# Mutations in an antibody Fv against an actinomycete RNA-binding protein

The target is an RNA-binding protein from Actinomycetes.

Target sequence: MAEQLTKWSVTDGTVVRHMHYGLRVQIPSGEIGVVDRVDIADNYVNPADWPAIGSVVTVVGAGYAGSQLRLSTRPSHLDEARARTASTGEATARAGAEDLKGTQRVRPGEATR

Starting Fv, numbered sequentially along each chain: VH: QVQLQESGPGLVKPSETLSLTCTVSGFLNRYDQPHWVRQAPGKGLEWLGVIYGLESTVYNTPFTSRLTISVDTSKNQFSLKLSSVTAADTAVYYCARKGGYFNIHWGQGTLVTVSS VL: EIVLTQSPDFQSVTPKEKVTITCRASQSVKNYLHWYQQKPDQSPKLLIKHASTLESGIPSRFSGSGSGTDFTLTINSLEAEDAATYYCQQTYNGPYTFGQGTKLEIK

Predicted starting complex, target first:
């Protein structure tokens, strides 16, 4: 059985559907996650400007709601995820995983300050 | 091992609808991406379309008005219908199933000739 | 639509020589570029996925390199069985596209 995507993991995915609530995105394992519309970008994005179905986007793991994978395409979440990786030197889905769901912030100085 | 087999008429008359079915020997689940690709005699590969998540389709631009790709998960089959065919639609038609981590399997291909 | 242009269209090659085939994309596809081999009357066979990852069961004489817009398939010591047509494919944006193909023949 494939391992679950950990929170703050950065991966690519393909947009497979637009929904009223946001995007469905398929990651490399084949698993389909949801990007809530408020997590598409850091500012409002008109639905006509959402990433097109069939396009590859960079996503950040946001954990699971039950069995449903949650994802984000927000630039601020991507920046935070990459800052956490640079601070710890760890990027694997399992090793070094940290809970950063929601508004939890790891400043660019990361936990090192 | 996953195997795919195309089936359907090998001869179709101009202006009619070309209809093909791909049967998957394994299971076709929501993580798989069914694809159709064709190749006119002596020509290159031409991607036709895909179903994402067994629900969302994307078609190659020239085919958006004539092509329908659908899936029947209860039969582990997906299908192609191409309407208003001409001689230019004569080709070998391939089905393919792409799983996670680009685990792709191809059918053997079936020649469809469009002729009076 | 992302256009893939392969070079050369055709090449006649002596066994044991190194062969290089290029694929240029009209815009960046990152590493979402794949290489297929097709022999007459056969379906396409995946050789390289994501620019440089060798597919299981493919001989190590095949390799891929590049990212963005410029990609290369290399056969380091051509075998007679490598006579075939080679295609690149991008899966970065739908609609997905193939290059026009490169036919290799043995001298």
């Amino acid at each position: 059985m494939a391992e679950q995507l950990t929170k703050w993991s950065v991966t690519d995915g393909t947009v497979v559907r637009h929904m009223h609530y946001g995007l469905r995105v398929q990651i490399p394992s084949g698993e389909i996650g949801v990007v809530d519309r408020v997590d598409i970008a850091d500012n409002y994005v008109n639905p006509a400007d959402w990433p097109a179905i069939g396009s590859v986007v960079t996503v950040v793991g946001a954990g699971y709601a039950g069995s449903q994978l949650r994802l984000s395409t927000r630039p601020s979440h991507l920046d935070e995820a990459r800052a956490r990786t640079a601070s710890t030197g760890e990027a694997t889905a399992r090793a070094g995983a940290e809970d950063l769901k929601g508004t939890q912030r790891v400043r660019p100085g990361e936990a090192t300050r | 091992q996953v195997q795919l087999q195309e089936s359907g008429p090998g001869l179709v008359k101009p202006s009619e609808t070309l209809s093909l079915t791909c049967t998957v020997s394994g299971f076709l689940n929501r993580y798989d991406q069914p694809h159709w690709v064709r190749q006119a005699p002596g020509k290159g590969l031409e991607w036709l379309g895909v179903i994402y998540g067994l629900e969302s389709t994307v078609y190659n631009t020239p085919f958006t008005s004539r092509l329908t790709i659908s899936v029947d998960t209860s039969k582990n089959q997906f299908s192609l219908k191409l309407s208003s065919v001409t001689a230019a639609d004569t080709a070998v038609y391939y089905c393919a199933r792409k799983g996670g981590y680009f685990n792709i399997h191809w059918g053997q291909g079936t020649l469809v000739t469009v002729s009076s | 639509e992302i256009v893939l242009t392969q070079s050369p269209d055709f090449q006649s090659v002596t066994p044991k020589e190194k062969v290089t085939i290029t694929c240029r994309a009209s815009q960046s596809v990152k590493n979402y570029l794949h290489w297929y081999q097709q022999k007459p009357d056969q379906s396409p066979k995946l050789l390289i996925k994501h620019a440089s990852t060798l597919e299981s069961g493919i001989p190590s004489r095949f390799s891929g390199s590049g990212s963005g817009t410029d990609f290369t398939l290399t056969i380091n010591s051509l075998e007679a069985e490598d006579a075939a047509t080679y295609y690149c494919q991008q899966t970065y944006n739908g609609p997905y596209t193939f290059g026009q193909g490169t036919k290799l023949e043995i001298k």

All structures and changes in binding described here are computed predictions rather than measurements.

## VH Y31H and VL Y96L

VH Y31, in CDR-H1, hydrogen-bonds through its backbone to target Q26 and rests against G30 and E31. VL Y96, in CDR-L3, grazes target T14 and G54. With histidine and leucine in their places, predicted binding is essentially unchanged, and the starting Fv remains the working design. Histidine keeps the CDR-H1 contacts, while leucine makes no stable contact, suggesting that neither tyrosine is essential here.

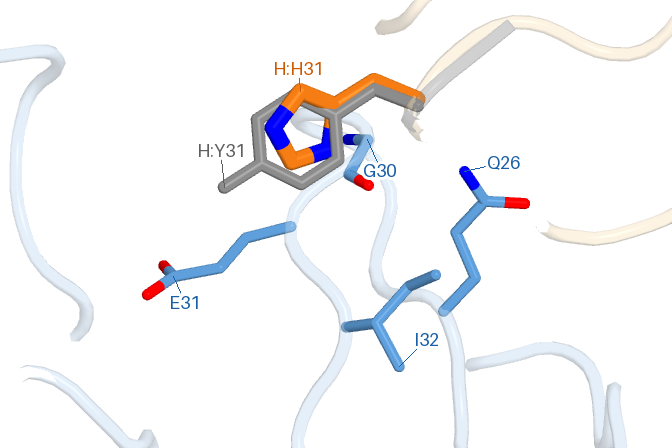
VH Y31H, with the old side chain in gray, the new one in orange, and target Q26, G30, E31 and I32 in blue. Only one of the repeated predictions is pictured each time, with dashes for its possible hydrogen bonds; a bond that most other predictions lack is treated as absent in the text.

## VH Y31R and VH Y101L

Arginine now replaces VH Y31 beside target G30 and E31. Leucine replaces VH Y101, a CDR-H3 residue that lies against target P28 and S29 and shares a backbone hydrogen bond with P28. Predicted binding stays about level, and neither mutation is kept. Arginine reproduces the old contacts, and leucine holds P28 but loses S29. Both backbone bonds survive and may matter more than the aromatic rings.

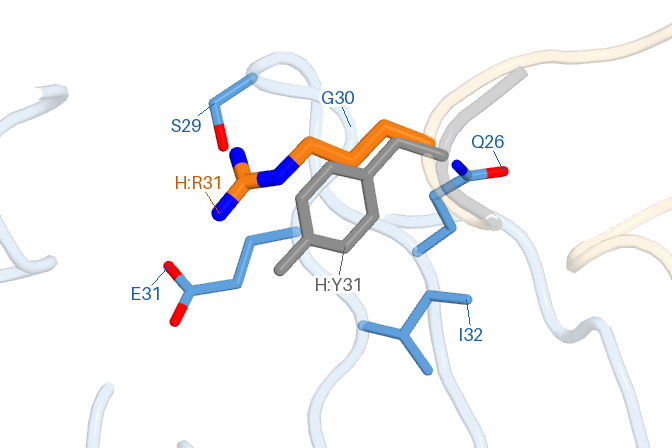
VH Y31R beside target Q26, G30 and E31.

## VH Q33M and VL Y96W

VH Q33, in CDR-H1, hydrogen-bonds to target Q26. It becomes methionine, while VL Y96, lightly touching target T14 and G54, becomes tryptophan. Predicted binding is greatly reduced, and the pair is discarded. The complex can no longer be modelled reliably. Methionine lacks glutamine's hydrogen-bonding amide and tryptophan may crowd the interface, so either could be responsible.

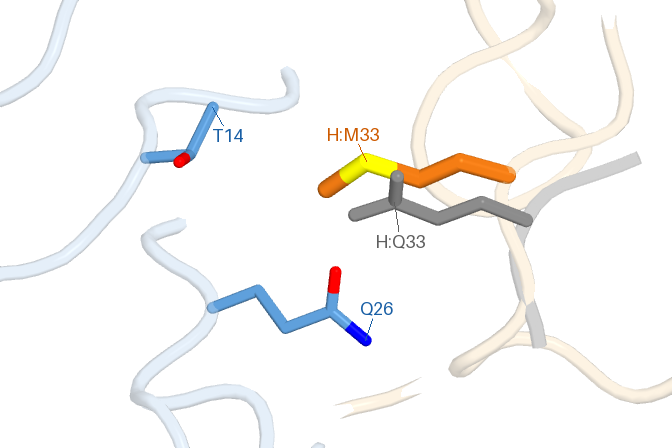
VH Q33M with target T14 and Q26.

## VH E55Y and VL N93E

In CDR-H2, VH E55 lies against target R17 and forms salt bridges with R17 and R24. In CDR-L3, VL N93 contacts target S55. Changing them to tyrosine and glutamate sharply reduces predicted binding, so the working design stands. No dependable binding arrangement emerges. One mutation removes a negative charge and the other adds one, and this design cannot separate their effects.

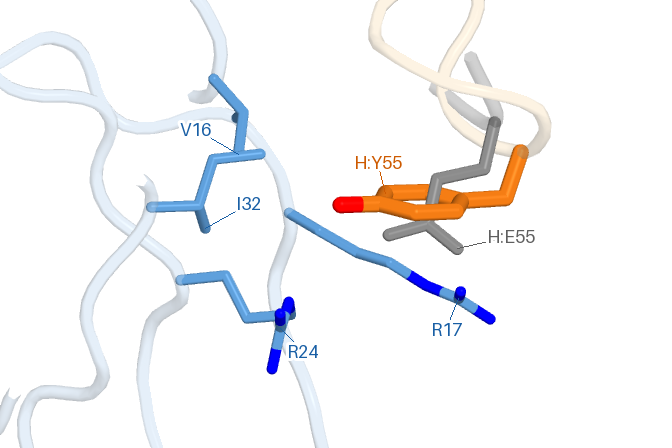
VH E55Y, laid onto the earlier design's pose, with target V16, R17, R24 and I32.

## VH E55Y

This design changes only VH E55, the partner of target R17 and R24. Predicted binding is about the same as for the working design, which keeps its glutamate. Tyrosine leans on R17 and hydrogen-bonds to R24, apparently compensating for the lost salt bridges. The preceding loss therefore probably comes from VL N93E, alone or in combination.

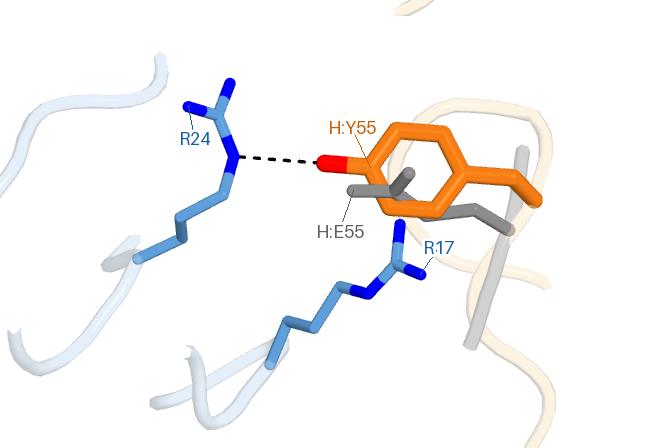
VH E55Y with target R17 and R24.

## VH R30E and VL G94K

VH R30, in CDR-H1, only brushes target Q26 and I32, whereas VL G94, in CDR-L3, makes a backbone-to-backbone hydrogen bond with target G54. When they become glutamate and lysine, predicted binding is reduced, and both mutations are dropped. The glutamate gains a salt bridge to target R24, but the lysine loses the backbone bond and merely skims target A52, I53 and G54. A long side chain may keep the backbones apart, although its effect is not isolated.

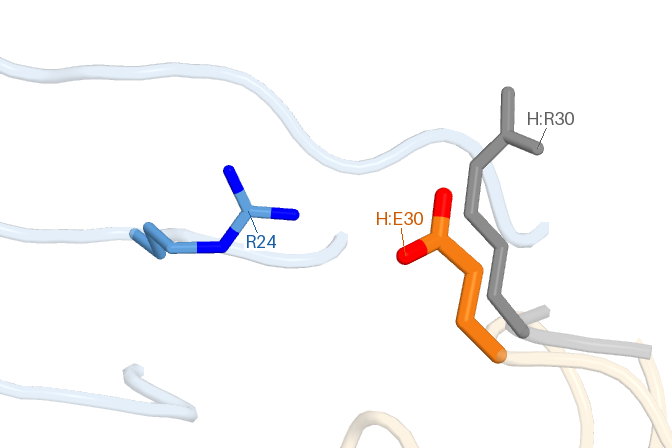
VH R30E with target R24.

## VH Y52W and VH G100W

VH Y52, in CDR-H2, sits against target T14, V16, I53 and G54. VH G100, in CDR-H3, makes glancing contact with target P28, S29 and G30. Tryptophan at both positions greatly reduces predicted binding and is not retained. The Fv cannot be placed on the target with confidence. Excess bulk at one or both sites is a plausible cause.

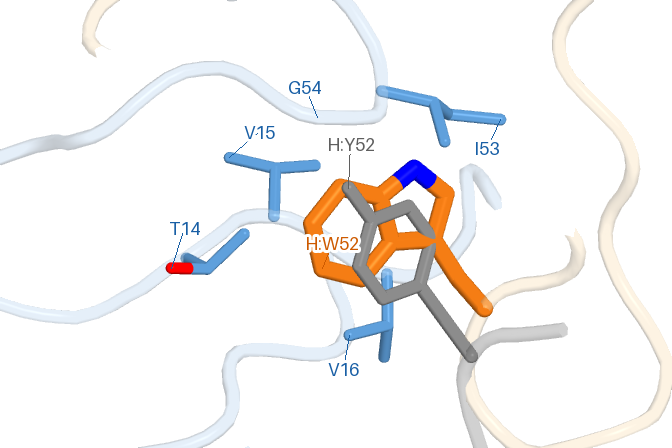
VH Y52W among target T14, V15, V16, I53 and G54.

## VH Y101V

Valine replaces VH Y101, which covers target P28 and S29 and bonds to the P28 backbone. Predicted binding is reduced, so tyrosine stays. Valine loses the hydrogen bond and scarcely reaches P28. Since leucine preserves that bond, the difficulty is probably valine's shorter, β-branched shape.

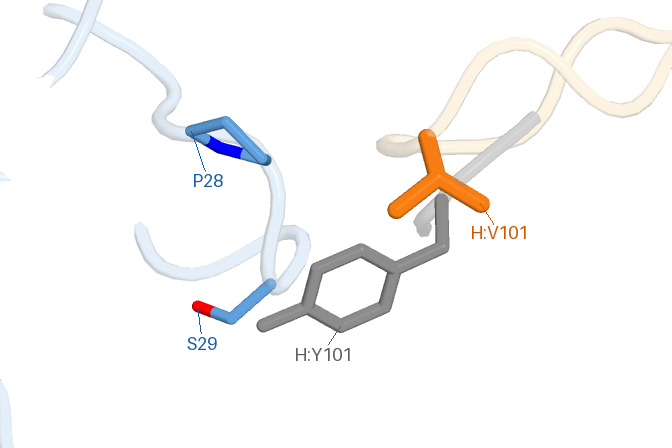
VH Y101V beside target P28 and S29.

## VL T91S

VL T91, in CDR-L3, has only marginal contact with target V56, and serine removes its methyl group. The result is reduced predicted binding, and threonine is kept. Serine touches V56 just as faintly, so the target contacts do not explain the loss.

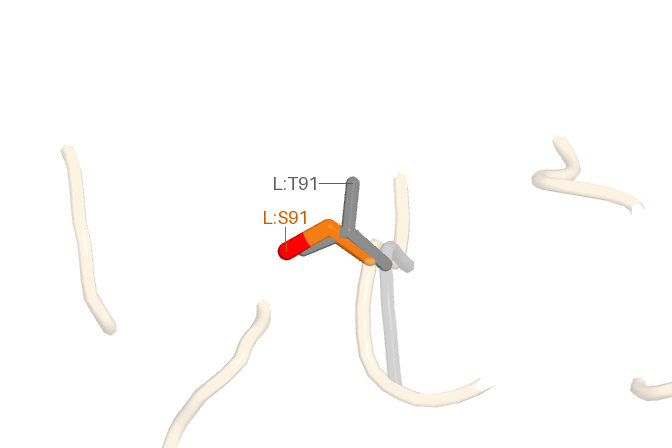
VL T91S, with the old binder laid onto the new pose and no target residue close enough to draw.

## VH E55D and VL K30R

Both mutations conserve charge. VH E55 pairs with target R17 and R24, and VL K30, in CDR-L1, pairs with target D12. Predicted binding is greatly improved, and this becomes the working design. Aspartate retains a salt bridge to R17, though not to R24 in this model, and arginine retains the bridge to D12.

No added contact accounts for the gain. The shorter aspartate has less flexibility to lose on binding, and arginine's guanidinium can meet a carboxylate in a favorable planar geometry. Either might help, but neither mutation is tested alone.

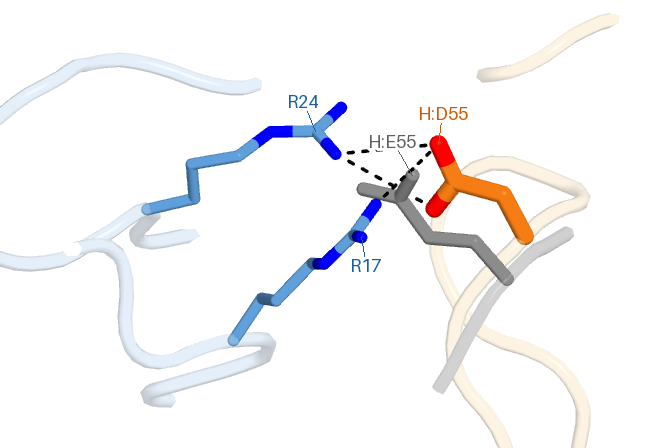
VH E55D with target R17 and R24.

## VH G100T

Threonine adds a branched side chain at VH G100, which just reaches target P28, S29 and G30. Against the new working design, predicted binding is reduced, and glycine remains. Threonine does settle against S29, but the contact seems not to repay its cost. Taken with the earlier tryptophan design, this suggests that the loop needs glycine's small size or backbone freedom.

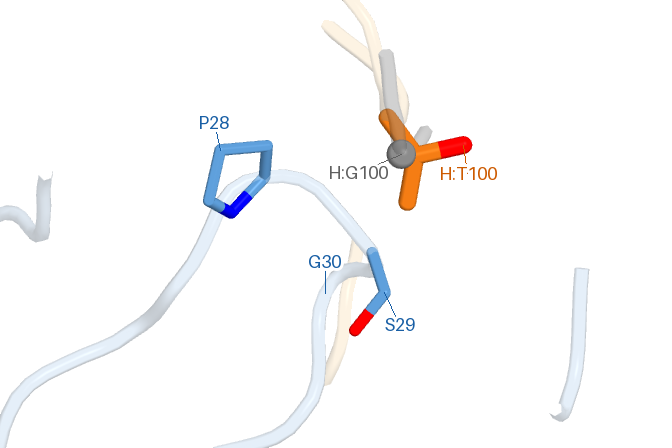
VH G100T beside target P28, S29 and G30.

## VH Y52F

This mutation removes the hydroxyl from VH Y52, whose ring meets target T14, V16, I53 and G54. Predicted binding is improved, and phenylalanine joins the working design. It keeps the same contacts, and VL Y96 gains a hydrogen bond to the backbone of target G54. This largely nonpolar patch may prefer a plain ring, and losing the hydroxyl may let the VL tyrosine settle into place.

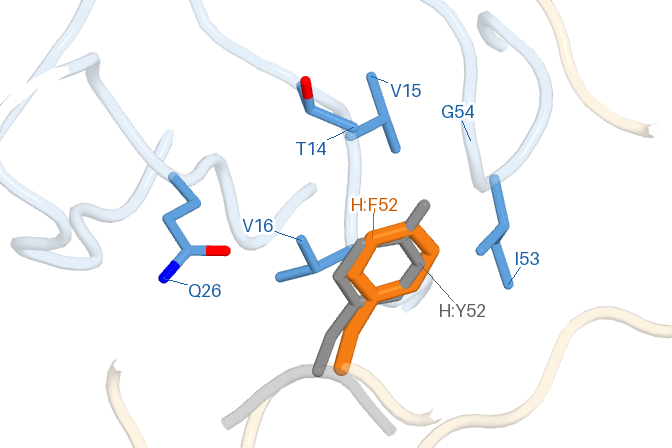
VH Y52F among target T14, V16, I53 and G54.

## VH S56T

VH S56, in CDR-H2, hydrogen-bonds to the backbone of target V16 and contacts R17. Threonine leaves predicted binding practically unchanged and is not adopted. It gives up both interactions and rests against target I53 instead, in what appears to be an even exchange.

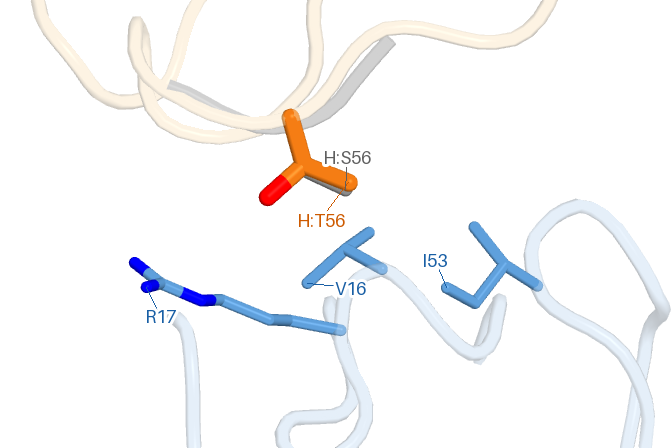
VH S56T with target V16, R17 and I53.

## VL G94A

Alanine adds a methyl group to VL G94, the backbone partner of target G54. This improves predicted binding, and the mutation is carried forward. The hydrogen bond persists, and alanine also fits against G54. There seems to be room for a methyl group, whereas the much longer lysine is accompanied by loss of the bond.

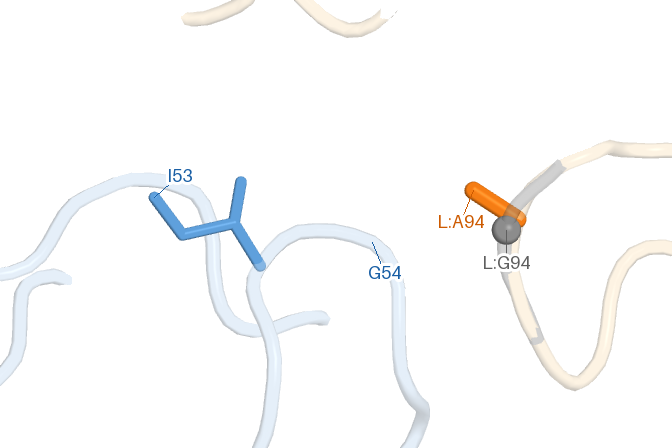
VL G94A, with the old binder laid onto the new pose, beside target I53 and G54.

## VH Y31V and VH F52T

Two aromatic residues become small and β-branched: VH Y31, which contacts target Q26, G30 and E31, and VH F52, which covers target T14, V16, I53 and G54. Predicted binding is strongly reduced, and both rings stay in the working design.

Valine keeps the backbone bond to Q26 but trades G30 and E31 for target I32. Threonine touches V16 and bonds to its backbone, leaving the rest of that patch. Nearby, VH L54 gains contact with target R24 and I32, while VH D55 and S56 lose their hold on target R17. CDR-H2 appears to shift without its ring, although the valine may share responsibility.

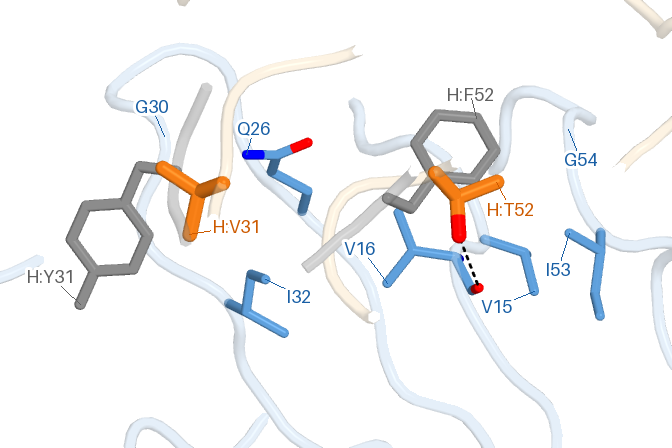
VH F52T and VH Y31V with target V16, Q26, G30, I32, I53 and G54.

## VL S52T and VL Y92F

VL S52, in CDR-L2, has no persistent target contact. VL Y92, in CDR-L3, lies against target V56, and their backbones share a hydrogen bond. With threonine and phenylalanine substituted, predicted binding is effectively unchanged, and neither is kept. Threonine still finds no stable partner, and phenylalanine preserves both V56 interactions, so the tyrosine hydroxyl appears dispensable.

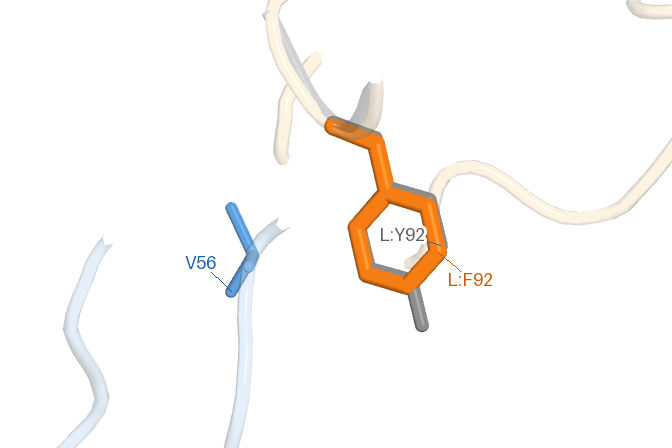
VL Y92F beside target V56.

## VH Y52F and E55D with VL K30R and G94A

The best design overall carries these four mutations. Its predicted binding is greatly improved over the starting Fv, and its interface is modelled with confidence.

Final sequence: VH: QVQLQESGPGLVKPSETLSLTCTVSGFLNRYDQPHWVRQAPGKGLEWLGVIFGLDSTVYNTPFTSRLTISVDTSKNQFSLKLSSVTAADTAVYYCARKGGYFNIHWGQGTLVTVSS VL: EIVLTQSPDFQSVTPKEKVTITCRASQSVRNYLHWYQQKPDQSPKLLIKHASTLESGIPSRFSGSGSGTDFTLTINSLEAEDAATYYCQQTYNAPYTFGQGTKLEIK

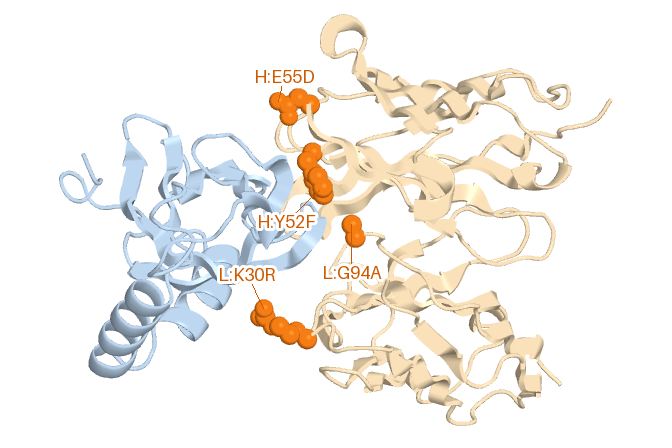
The final complex, with the target in pale blue, the binder in pale orange and the side chains that differ from the start as orange spheres.

The predictions favor complementary charges at two sites. VH D55 reaches both target R17 and R24 in the final model, and VL R30 joins VL Y32 at target D12. Aspartate and arginine are favored as a pair over glutamate and lysine. The nonpolar patch around target V16 and I53 is best served, among the residues tried, by phenylalanine at VH 52, with VH V58 also touching I53.

Hydrogen bonds involving the backbone carry much of the remaining interface. VL Y92 engages target V56, VL A94 and Y96 engage target G54, VH S56 engages target V16, and VH Y101 engages target P28. VH Y31 and Q33 both bond to target Q26. The models favor alanine at VL 94, glycine at VH 100 and threonine at VL 91. They tolerate phenylalanine at VL 92, leucine at VH 101, and histidine or arginine at VH 31.

The predictions disfavor threonine at VH 100, valine at VH 101, serine at VL 91 and probably glutamate at VL 93. Paired mutations also warn, less conclusively, against tryptophan at VH 52, VH 100 or VL 96, lysine at VL 94, methionine at VH 33, and small branched residues at VH 31 and 52. Overall, they favor small adjustments of fit that preserve charge pairing and the close approach of the backbones.